# Replacements in a minibinder against dynein light chain roadblock

A phenylalanine on an exposed strand marks this site on dynein light chain roadblock, from Neoptera, with a helical surface on either side of it. The binder is a 91-residue miniprotein that pairs a strand with the target's and lays helices along both flanks. Nothing here is measured: the structures and the effects on binding are all computational predictions.

Target sequence: MSQEVEETLKRIQSHKGVVGTIVVNNEGIPVKSTLDNTSTVQYAGLMSQLSDKARSVVRDLDPSNDLSFLRVRSKKHEIMVAPDKDFLLIVIQNPTD

Starting binder sequence: SRLKRSLIAWYDQLMEVYKEERGSDEIDEEELKEFILYVYMEDGRVLKINAAEFDPDNIEFAEGFFGADPELQKLFIELDGSEEFRRYFLQ

Predicted complex (target, then binder):
């Protein structure tokens, strides 16, 4: 079991303003979350779909490019998504400023 | 064009995120002006979409990296490239 991964996830969750951390597999299924089940499923589905469509936009702009990171800012939250081949890392943070 | 279709599909999904964050299918124009998506690309460019001003025929690129929490972003980058992270969840 990797203590380093768990420690980094805990550091993310403990970071100022972070209200949730979710890990989603490549099938859109959440495999780790600090949020309730309803919120977890909603964010996982929404961000998986958003990420897929963002990747398509990036590839259509330049096929040699790829999506690196997503950030969604709303009145309620800032949502950050780090896509990976096998996983998505999603962090929900209260907006700064 | 293919790009235009991809942008429209992306915008439709962005609006689903907005409605869920709002908790309602109703659109508030003042809130929508504050709803912004940033797409970071591996080549260093950033695509900025303000949902209130979306135009698939006139996309806007942002300069530099903005608005993100730099300490949190550093933690993201540390995990995103980690083989240990991938191995942990493949068990």
């Amino acid at each position: 079991m990797s203590q380093e991964v768990e420690e980094t996830l805990k550091r993310i969750q403990s970071h100022k303003g972070v209200v949730g951390t979710i890990v989603v597999n490549n099938e859109g299924i959440p495999v780790k979350s600090t949020l309730d089940n309803t919120s977890t499923v909603q964010y996982a589905g929404l961000m998986s779909q958003l990420s897929d469509k963002a990747r398509s936009v990036v590839r259509d702009l330049d096929p040699s490019n790829d999506l690196s990171f997503l950030r969604v800012r709303s009145k309620k939250h800032e949502i950050m998504v780090a896509p990976d081949k096998d996983f998505l890392l999603i962090v929900i943070q209260n907006p700064t400023d | 064009s293919r790009l235009k279709r991809s942008l429209i599909a992306w915008y439709d999904q962005l609006m689903e995120v907005y409605k869920e964050e709002r908790g309602s299918d109703e659109i508030d124009e003042e809130e929508l002006k504050e709803f912004i998506l940033y797409v970071y690309m591996e080549d260093g460019r950033v695509l900025k979409i303000n949902a209130a001003e979306f135009d698939p025929d006139n996309i806007e690129f942002a300069e530099g990296f903005f608005g993100a929490d730099p300490e949190l972003q550093k933690l993201f980058i540390e995990l995103d490239g980690s083989e240990e992270f991938r191995r942990y969840f493949l068990q």

Each candidate is built from the best design so far, and its replacements are carried forward only if it ranks better. Replacements always refer to the binder.

## 1. R87K

R87K, in helix 4, leaves predicted affinity about the same. Neither arginine nor lysine holds a steady contact with the target, and the positive charge is conserved, so the interface sees little difference.

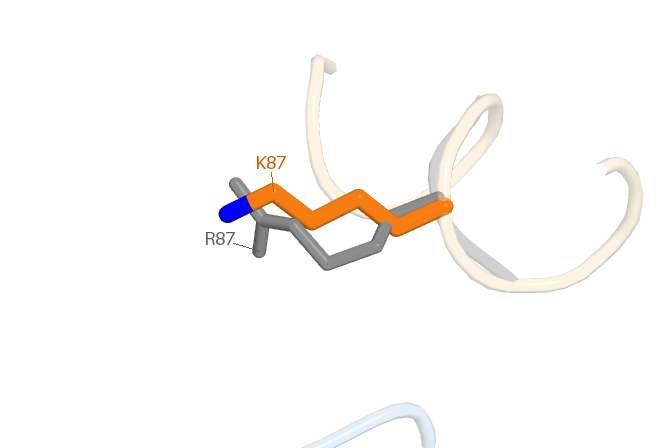
R87K, with no target residue near enough to draw; close-ups show the old side chain in gray, the new one in orange and target residues in blue. Only one of the repeated predictions is pictured each time, with dashes for its possible hydrogen bonds; the discussion ignores those that don't recur across predictions.

## 2. A9Q, L75V and Y88R

The candidate combining A9Q, L75V and Y88R ranks level with the start. Binder Q9 only grazes target K53, and V75 trades the target's R11 and I12 for M80. In helix 4, R88 loses the tyrosine's hydrogen bond to target E6. New contacts from binder L72 and E78 may offset these losses, but the individual effects cannot be separated.

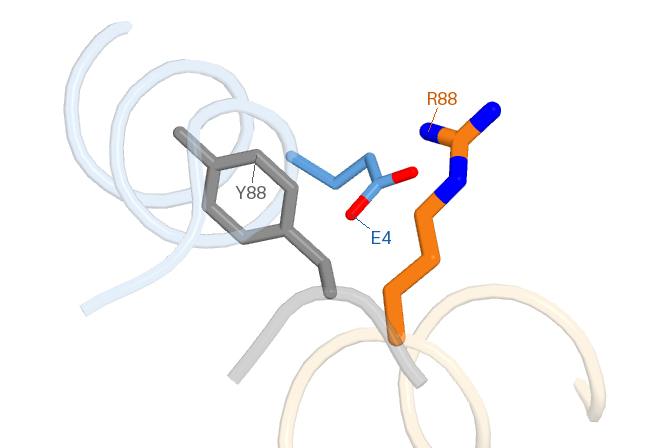
Y88R beside target E4, with the old binder laid onto the new pose.

## 3. D69E

D69E, in the loop before helix 3, is expected neither to help nor to hurt. The aspartate hydrogen-bonds to target H15 and Q93, while the longer glutamate merely brushes target T96. Those bonds may be worth little because water can satisfy the same groups.

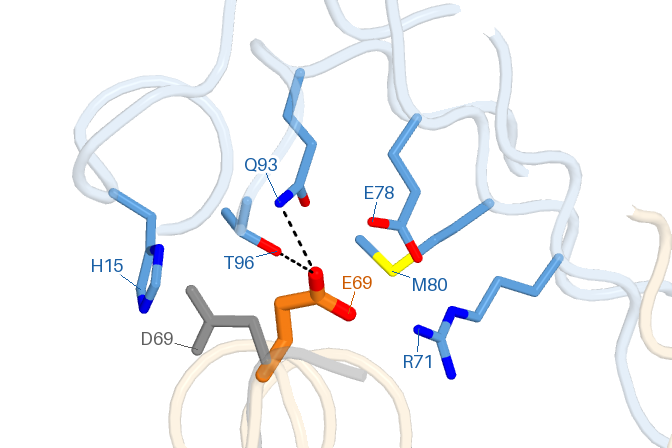
D69E among target H15, R71, E78, M80, Q93 and T96.

## 4. L72S

With L72S, in helix 3, the ranking is essentially unchanged. Leucine rests against target I12, H15, V18 and M80, whereas serine hydrogen-bonds to target Q93. Nearby binder residues also gain contacts, which may compensate for the lost nonpolar surface.

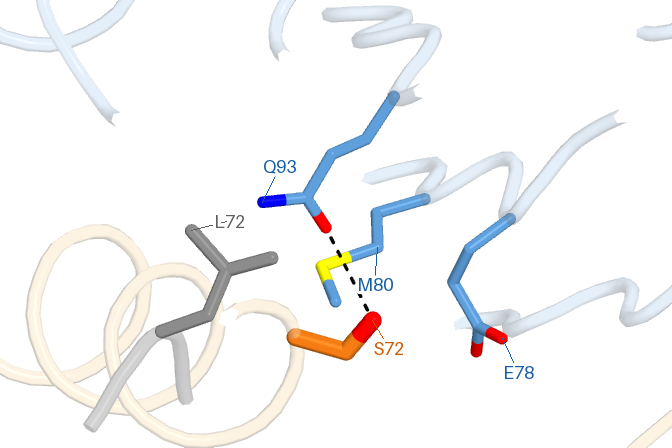
L72S with target E78, M80 and Q93, the old binder overlaid on the new pose.

## 5. W10L

W10L, in helix 1, is predicted to stabilize the complex. Leucine meets the same patch of target helix as tryptophan: L50, K53, A54 and V57. Meanwhile binder V39 reaches target A54 and binder M41 reaches target L61, although binder E21 loses some contacts. Removing the bulky indole plausibly lets the binder's strand settle closer to that helix. This candidate becomes the best design so far.

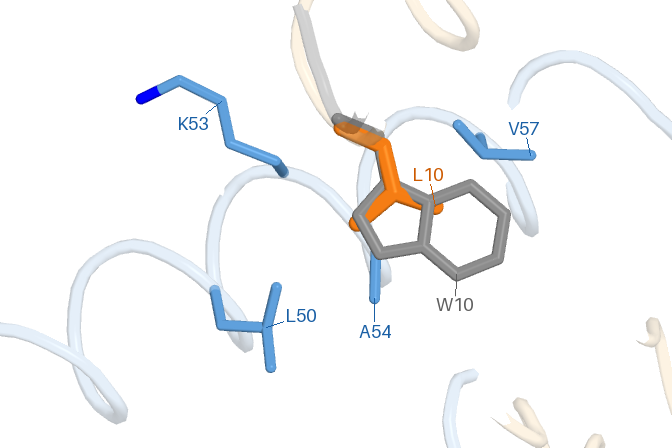
W10L against target L50, K53, A54 and V57.

## 6. D80V

Predicted affinity holds steady with D80V, in helix 3. The aspartate touches target A82 and lies near the like-charged target D84. Valine removes that repulsion and contacts target A82, D84 and L89. The chemistry looks suitable, but losses elsewhere, including the salt bridge from binder E78 to target R11, may cancel the benefit.

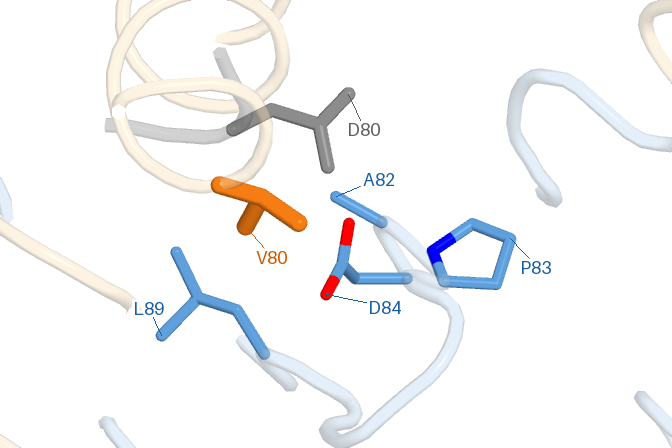
D80V near target A82, P83, D84 and L89.

## 7. F66G

The loop replacement F66G makes no appreciable difference to the ranking. Phenylalanine hardly reaches target R71, and glycine hydrogen-bonds to it through the backbone. The ring appears dispensable.

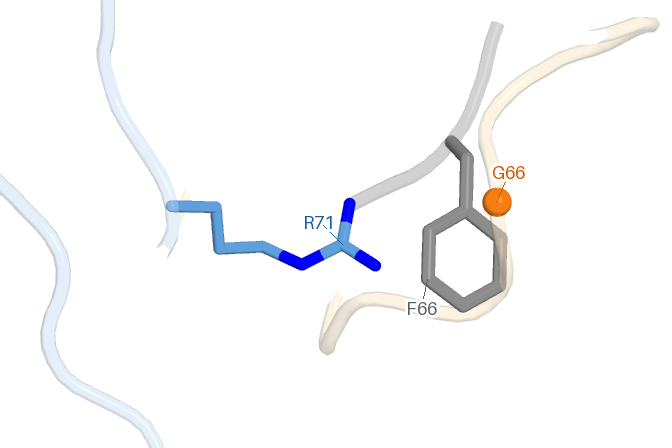
F66G beside target R71.

## 8. L10A, E21S and I36H

Together, L10A, E21S and I36H are expected to give an equally strong binder. Alanine retains only target K53 from the leucine's patch, and serine drops the hydrogen bonds to target Y43 and H77. Histidine preserves the backbone pairing with target R73. Tolerance of alanine, at least in this combination, suggests that avoiding bulk at binder position 10 matters more than filling the patch.

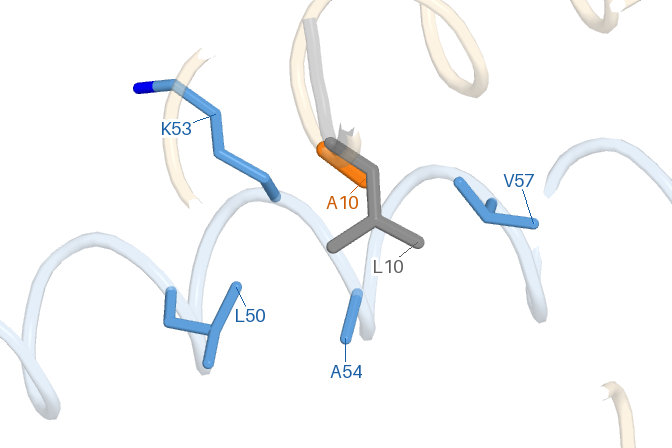
L10A facing target L50, K53, A54 and V57.

## 9. Q13A, E20A and E34D

Q13A, E20A and E34D leave the predicted stability of the complex where it is. The alanines in helix 1 give up hydrogen bonds to the target's L46 backbone and Q42, while binder D34 forms a salt bridge with target K75. Either these effects balance or each is small.

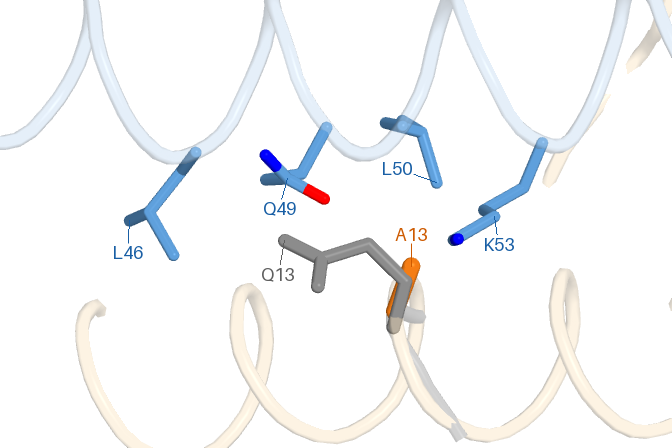
Q13A with target L46, Q49, L50 and K53.

## 10. F66G, D80V and G81R

Predicted affinity is higher when F66G, D80V and G81R come together. Binder G66 makes a backbone hydrogen bond to target R71. V80 takes an acid away from target D84 and sets a nonpolar side chain against target A82, F87 and L89. R81 skims target L67, S68, P83 and D84, where glycine has no lasting contact.

F66G and D80V are each neutral alone, so the gain may come from a positive charge near target D84 or from the combination; G81R is not tested by itself. All three join W10L in the best design so far.

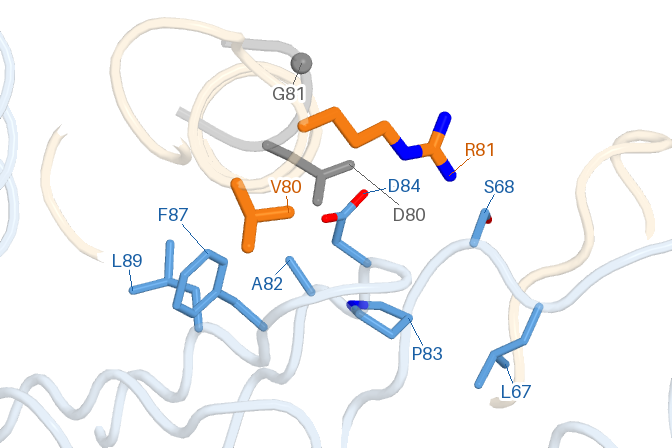
D80V and G81R among target L67, S68, A82, P83, D84, F87 and L89.

## 11. Q13V, E60V and Q73V

The candidate with Q13V, E60V and Q73V ranks alongside the best design so far. Binder V13 cannot hydrogen-bond to the target's L46 backbone, but it lies against target Q49, L50 and K53. Binder position 60 has no steady contact either way, and V73 touches target F69 as the glutamine does. The added nonpolar character brings no evident gain.

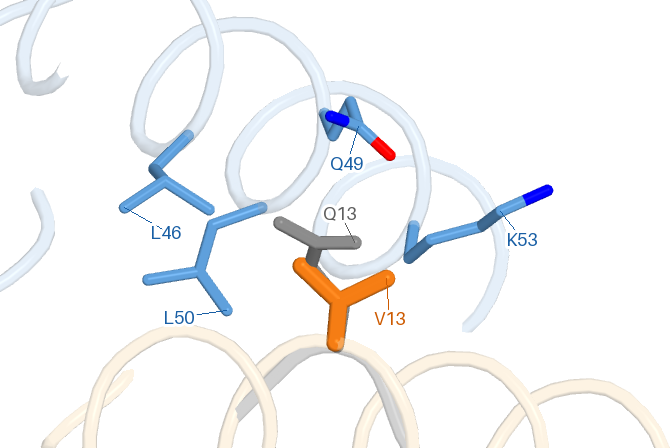
Q13V beside target L46, Q49, L50 and K53.

## 12. E21L

E21L, in helix 1, is expected to have little effect on binding. Hydrogen bonds to target Y43 and H77 give way to nonpolar contact with that tyrosine, apparently an even trade.

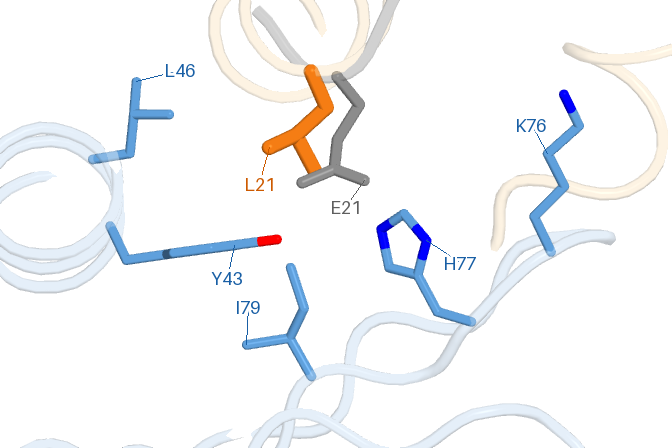
E21L near target Y43, L46, K76, H77 and I79.

## 13. F76I

F76I, in helix 3, is predicted neither to stabilize nor to destabilize the complex. Isoleucine keeps the contacts with F69, M80, L89 and V91 on the target's sheet. It loses target I12, which binder L72 picks up. This hydrophobic patch does not seem to require an aromatic ring.

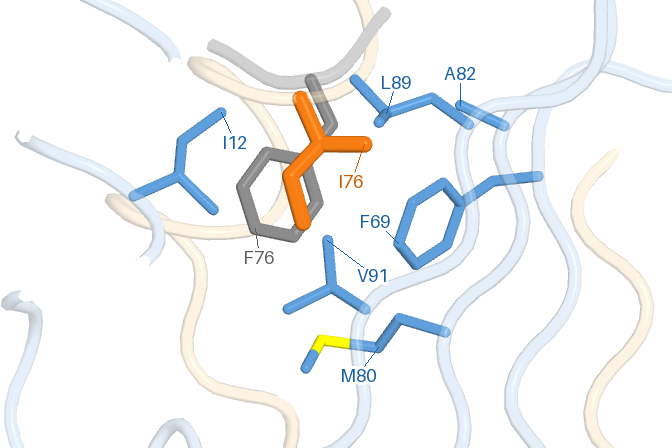
F76I among target I12, F69, M80, A82, L89 and V91.

## 14. E16M

The ranking stays about the same with E16M, in helix 1. Both side chains make only glancing contact with target L46, so methionine probably buries too little surface to matter.

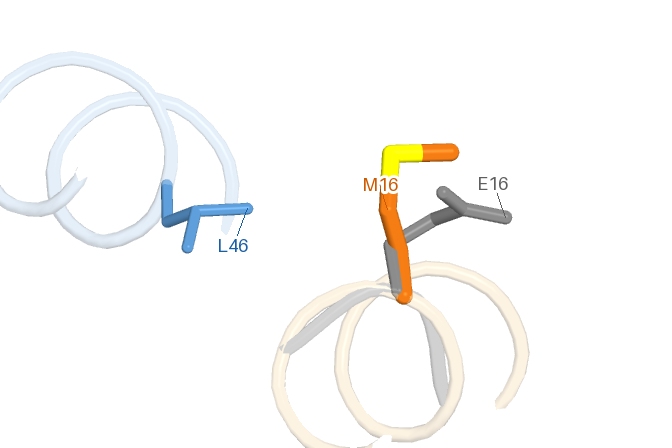
E16M beside target L46.

## 15. E21I, Y38W and F65I

Combining E21I, Y38W and F65I yields similar predicted affinity. Binder W38 keeps the backbone pairing with target R71 and extends its larger ring to target R73. Binder I21 loses the glutamate's hydrogen bonds, and I65 loses a faint contact with target R71. Any benefit from the broader ring is not visible in this combination.

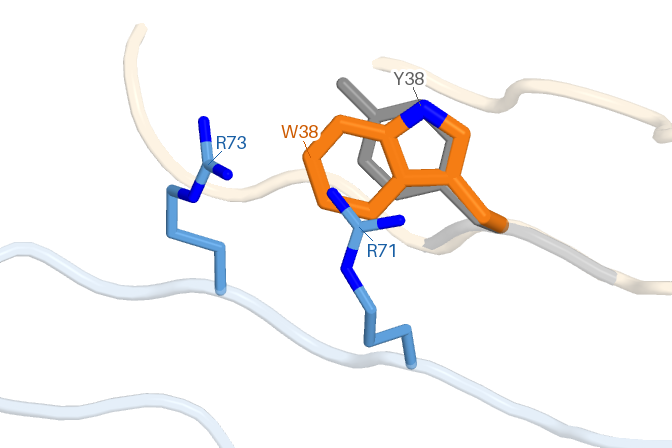
Y38W against target R71 and R73.

## 16. R2K, E21I and I36V

R2K, E21I and I36V are expected to make the binder neither stronger nor weaker. Lysine still touches target D60 but lacks the arginine's salt bridge, and isoleucine leans on target Y43 in place of hydrogen bonding. Valine maintains the pairing with target R73, as histidine does in candidate 8, consistent with a contact made by the backbone.

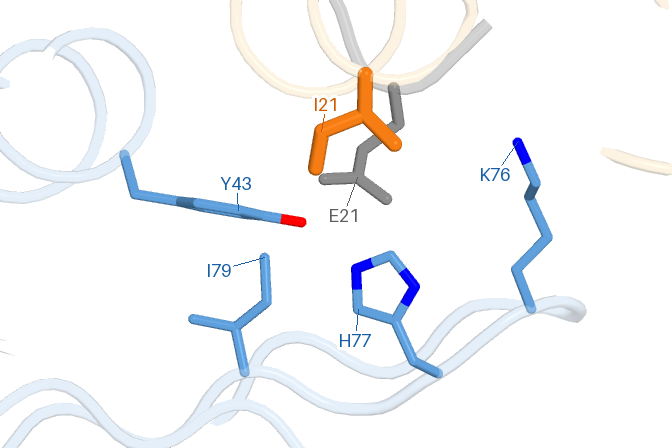
E21I with target Y43, K76, H77 and I79.

## 17. E34P, F76L and R86K

No clear shift in rank follows from E34P, F76L and R86K. Proline, in helix 2, gives up the contact with target K75. Leucine reaches the same hydrophobic target residues as phenylalanine, again suggesting that an aliphatic side chain suffices. Lysine reproduces both the arginine's salt bridge with target D86 and its closeness to the like-charged target K85.

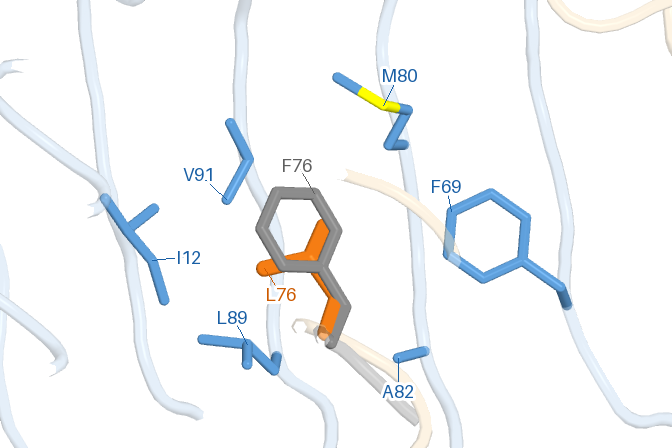
F76L among target I12, F69, M80, A82, L89 and V91.

## 18. A68D

The loop replacement A68D leaves predicted affinity much as it is. Aspartate forms a salt bridge with target R73, but target R71 loses both the alanine's contact and its hydrogen bond to the backbone of binder G66. The loop seems to exchange one arginine partner for another.

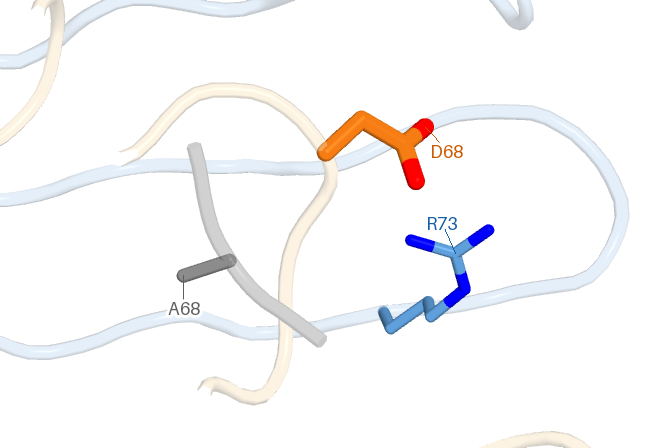
A68D beside target R73, with the old binder laid onto the new pose.

## 19. F85V

F85V, in helix 4, is expected to give a weaker binder. Phenylalanine spans target V23 and F87, while valine reaches only the latter. Backbone hydrogen bonds from binder Y40 to target S68 and from binder G66 to target R71 also disappear, though binder D69 gains bonds elsewhere. Valine is probably too short for this patch, and its branched shape is less suited to a helix. The binder keeps F85.

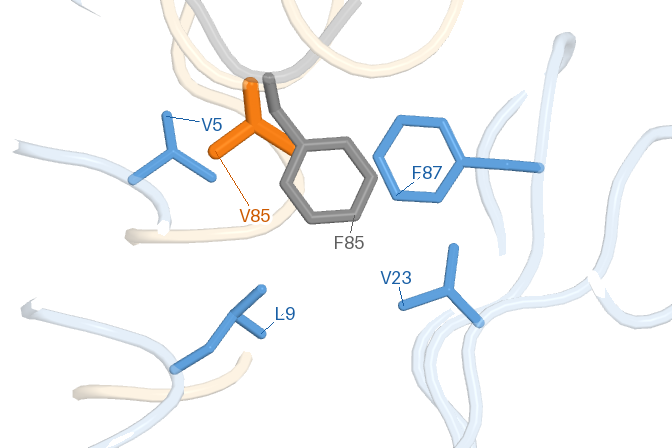
F85V among target V5, L9, V23 and F87.

## The resulting design

Candidate 10 is the best overall. It carries W10L, F66G, D80V and G81R, ranks far better than the start, and has a confidently predicted interface.

Final binder sequence: SRLKRSLIALYDQLMEVYKEERGSDEIDEEELKEFILYVYMEDGRVLKINAAEFDPDNIEFAEGFGGADPELQKLFIELVRSEEFRRYFLQ

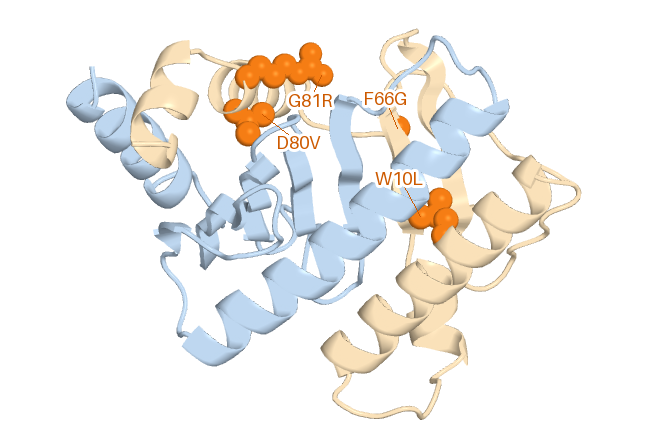
The whole final complex, with the target in pale blue, the binder in pale orange and side chains that differ from the start as orange spheres.

## What this target wants from a binder

The predictions favor a paired strand flanked by hydrophobic helices. Binder I36, Y38 and Y40 pair through their backbones with the target strand from S68 to R73, and there is room for other side chains at binder positions 36 and 38. In helix 1, they favor leucine over bulky tryptophan at position 10, facing target L50, A54 and V57.

On the other flank, binder position 76 meets the target's sheet about equally well with phenylalanine, isoleucine or leucine. Position 85 favors a large hydrophobic side chain that reaches both target V23 and F87. Near target D84, a nonpolar V80 and a basic R81 are favored as a set with G66.

The polar contacts at binder positions 13, 20, 21 and 69 appear exchangeable, and gaining a salt bridge does not by itself ensure a better rank. The choices to avoid, by these predictions, are excess bulk at position 10 and a short side chain at position 85.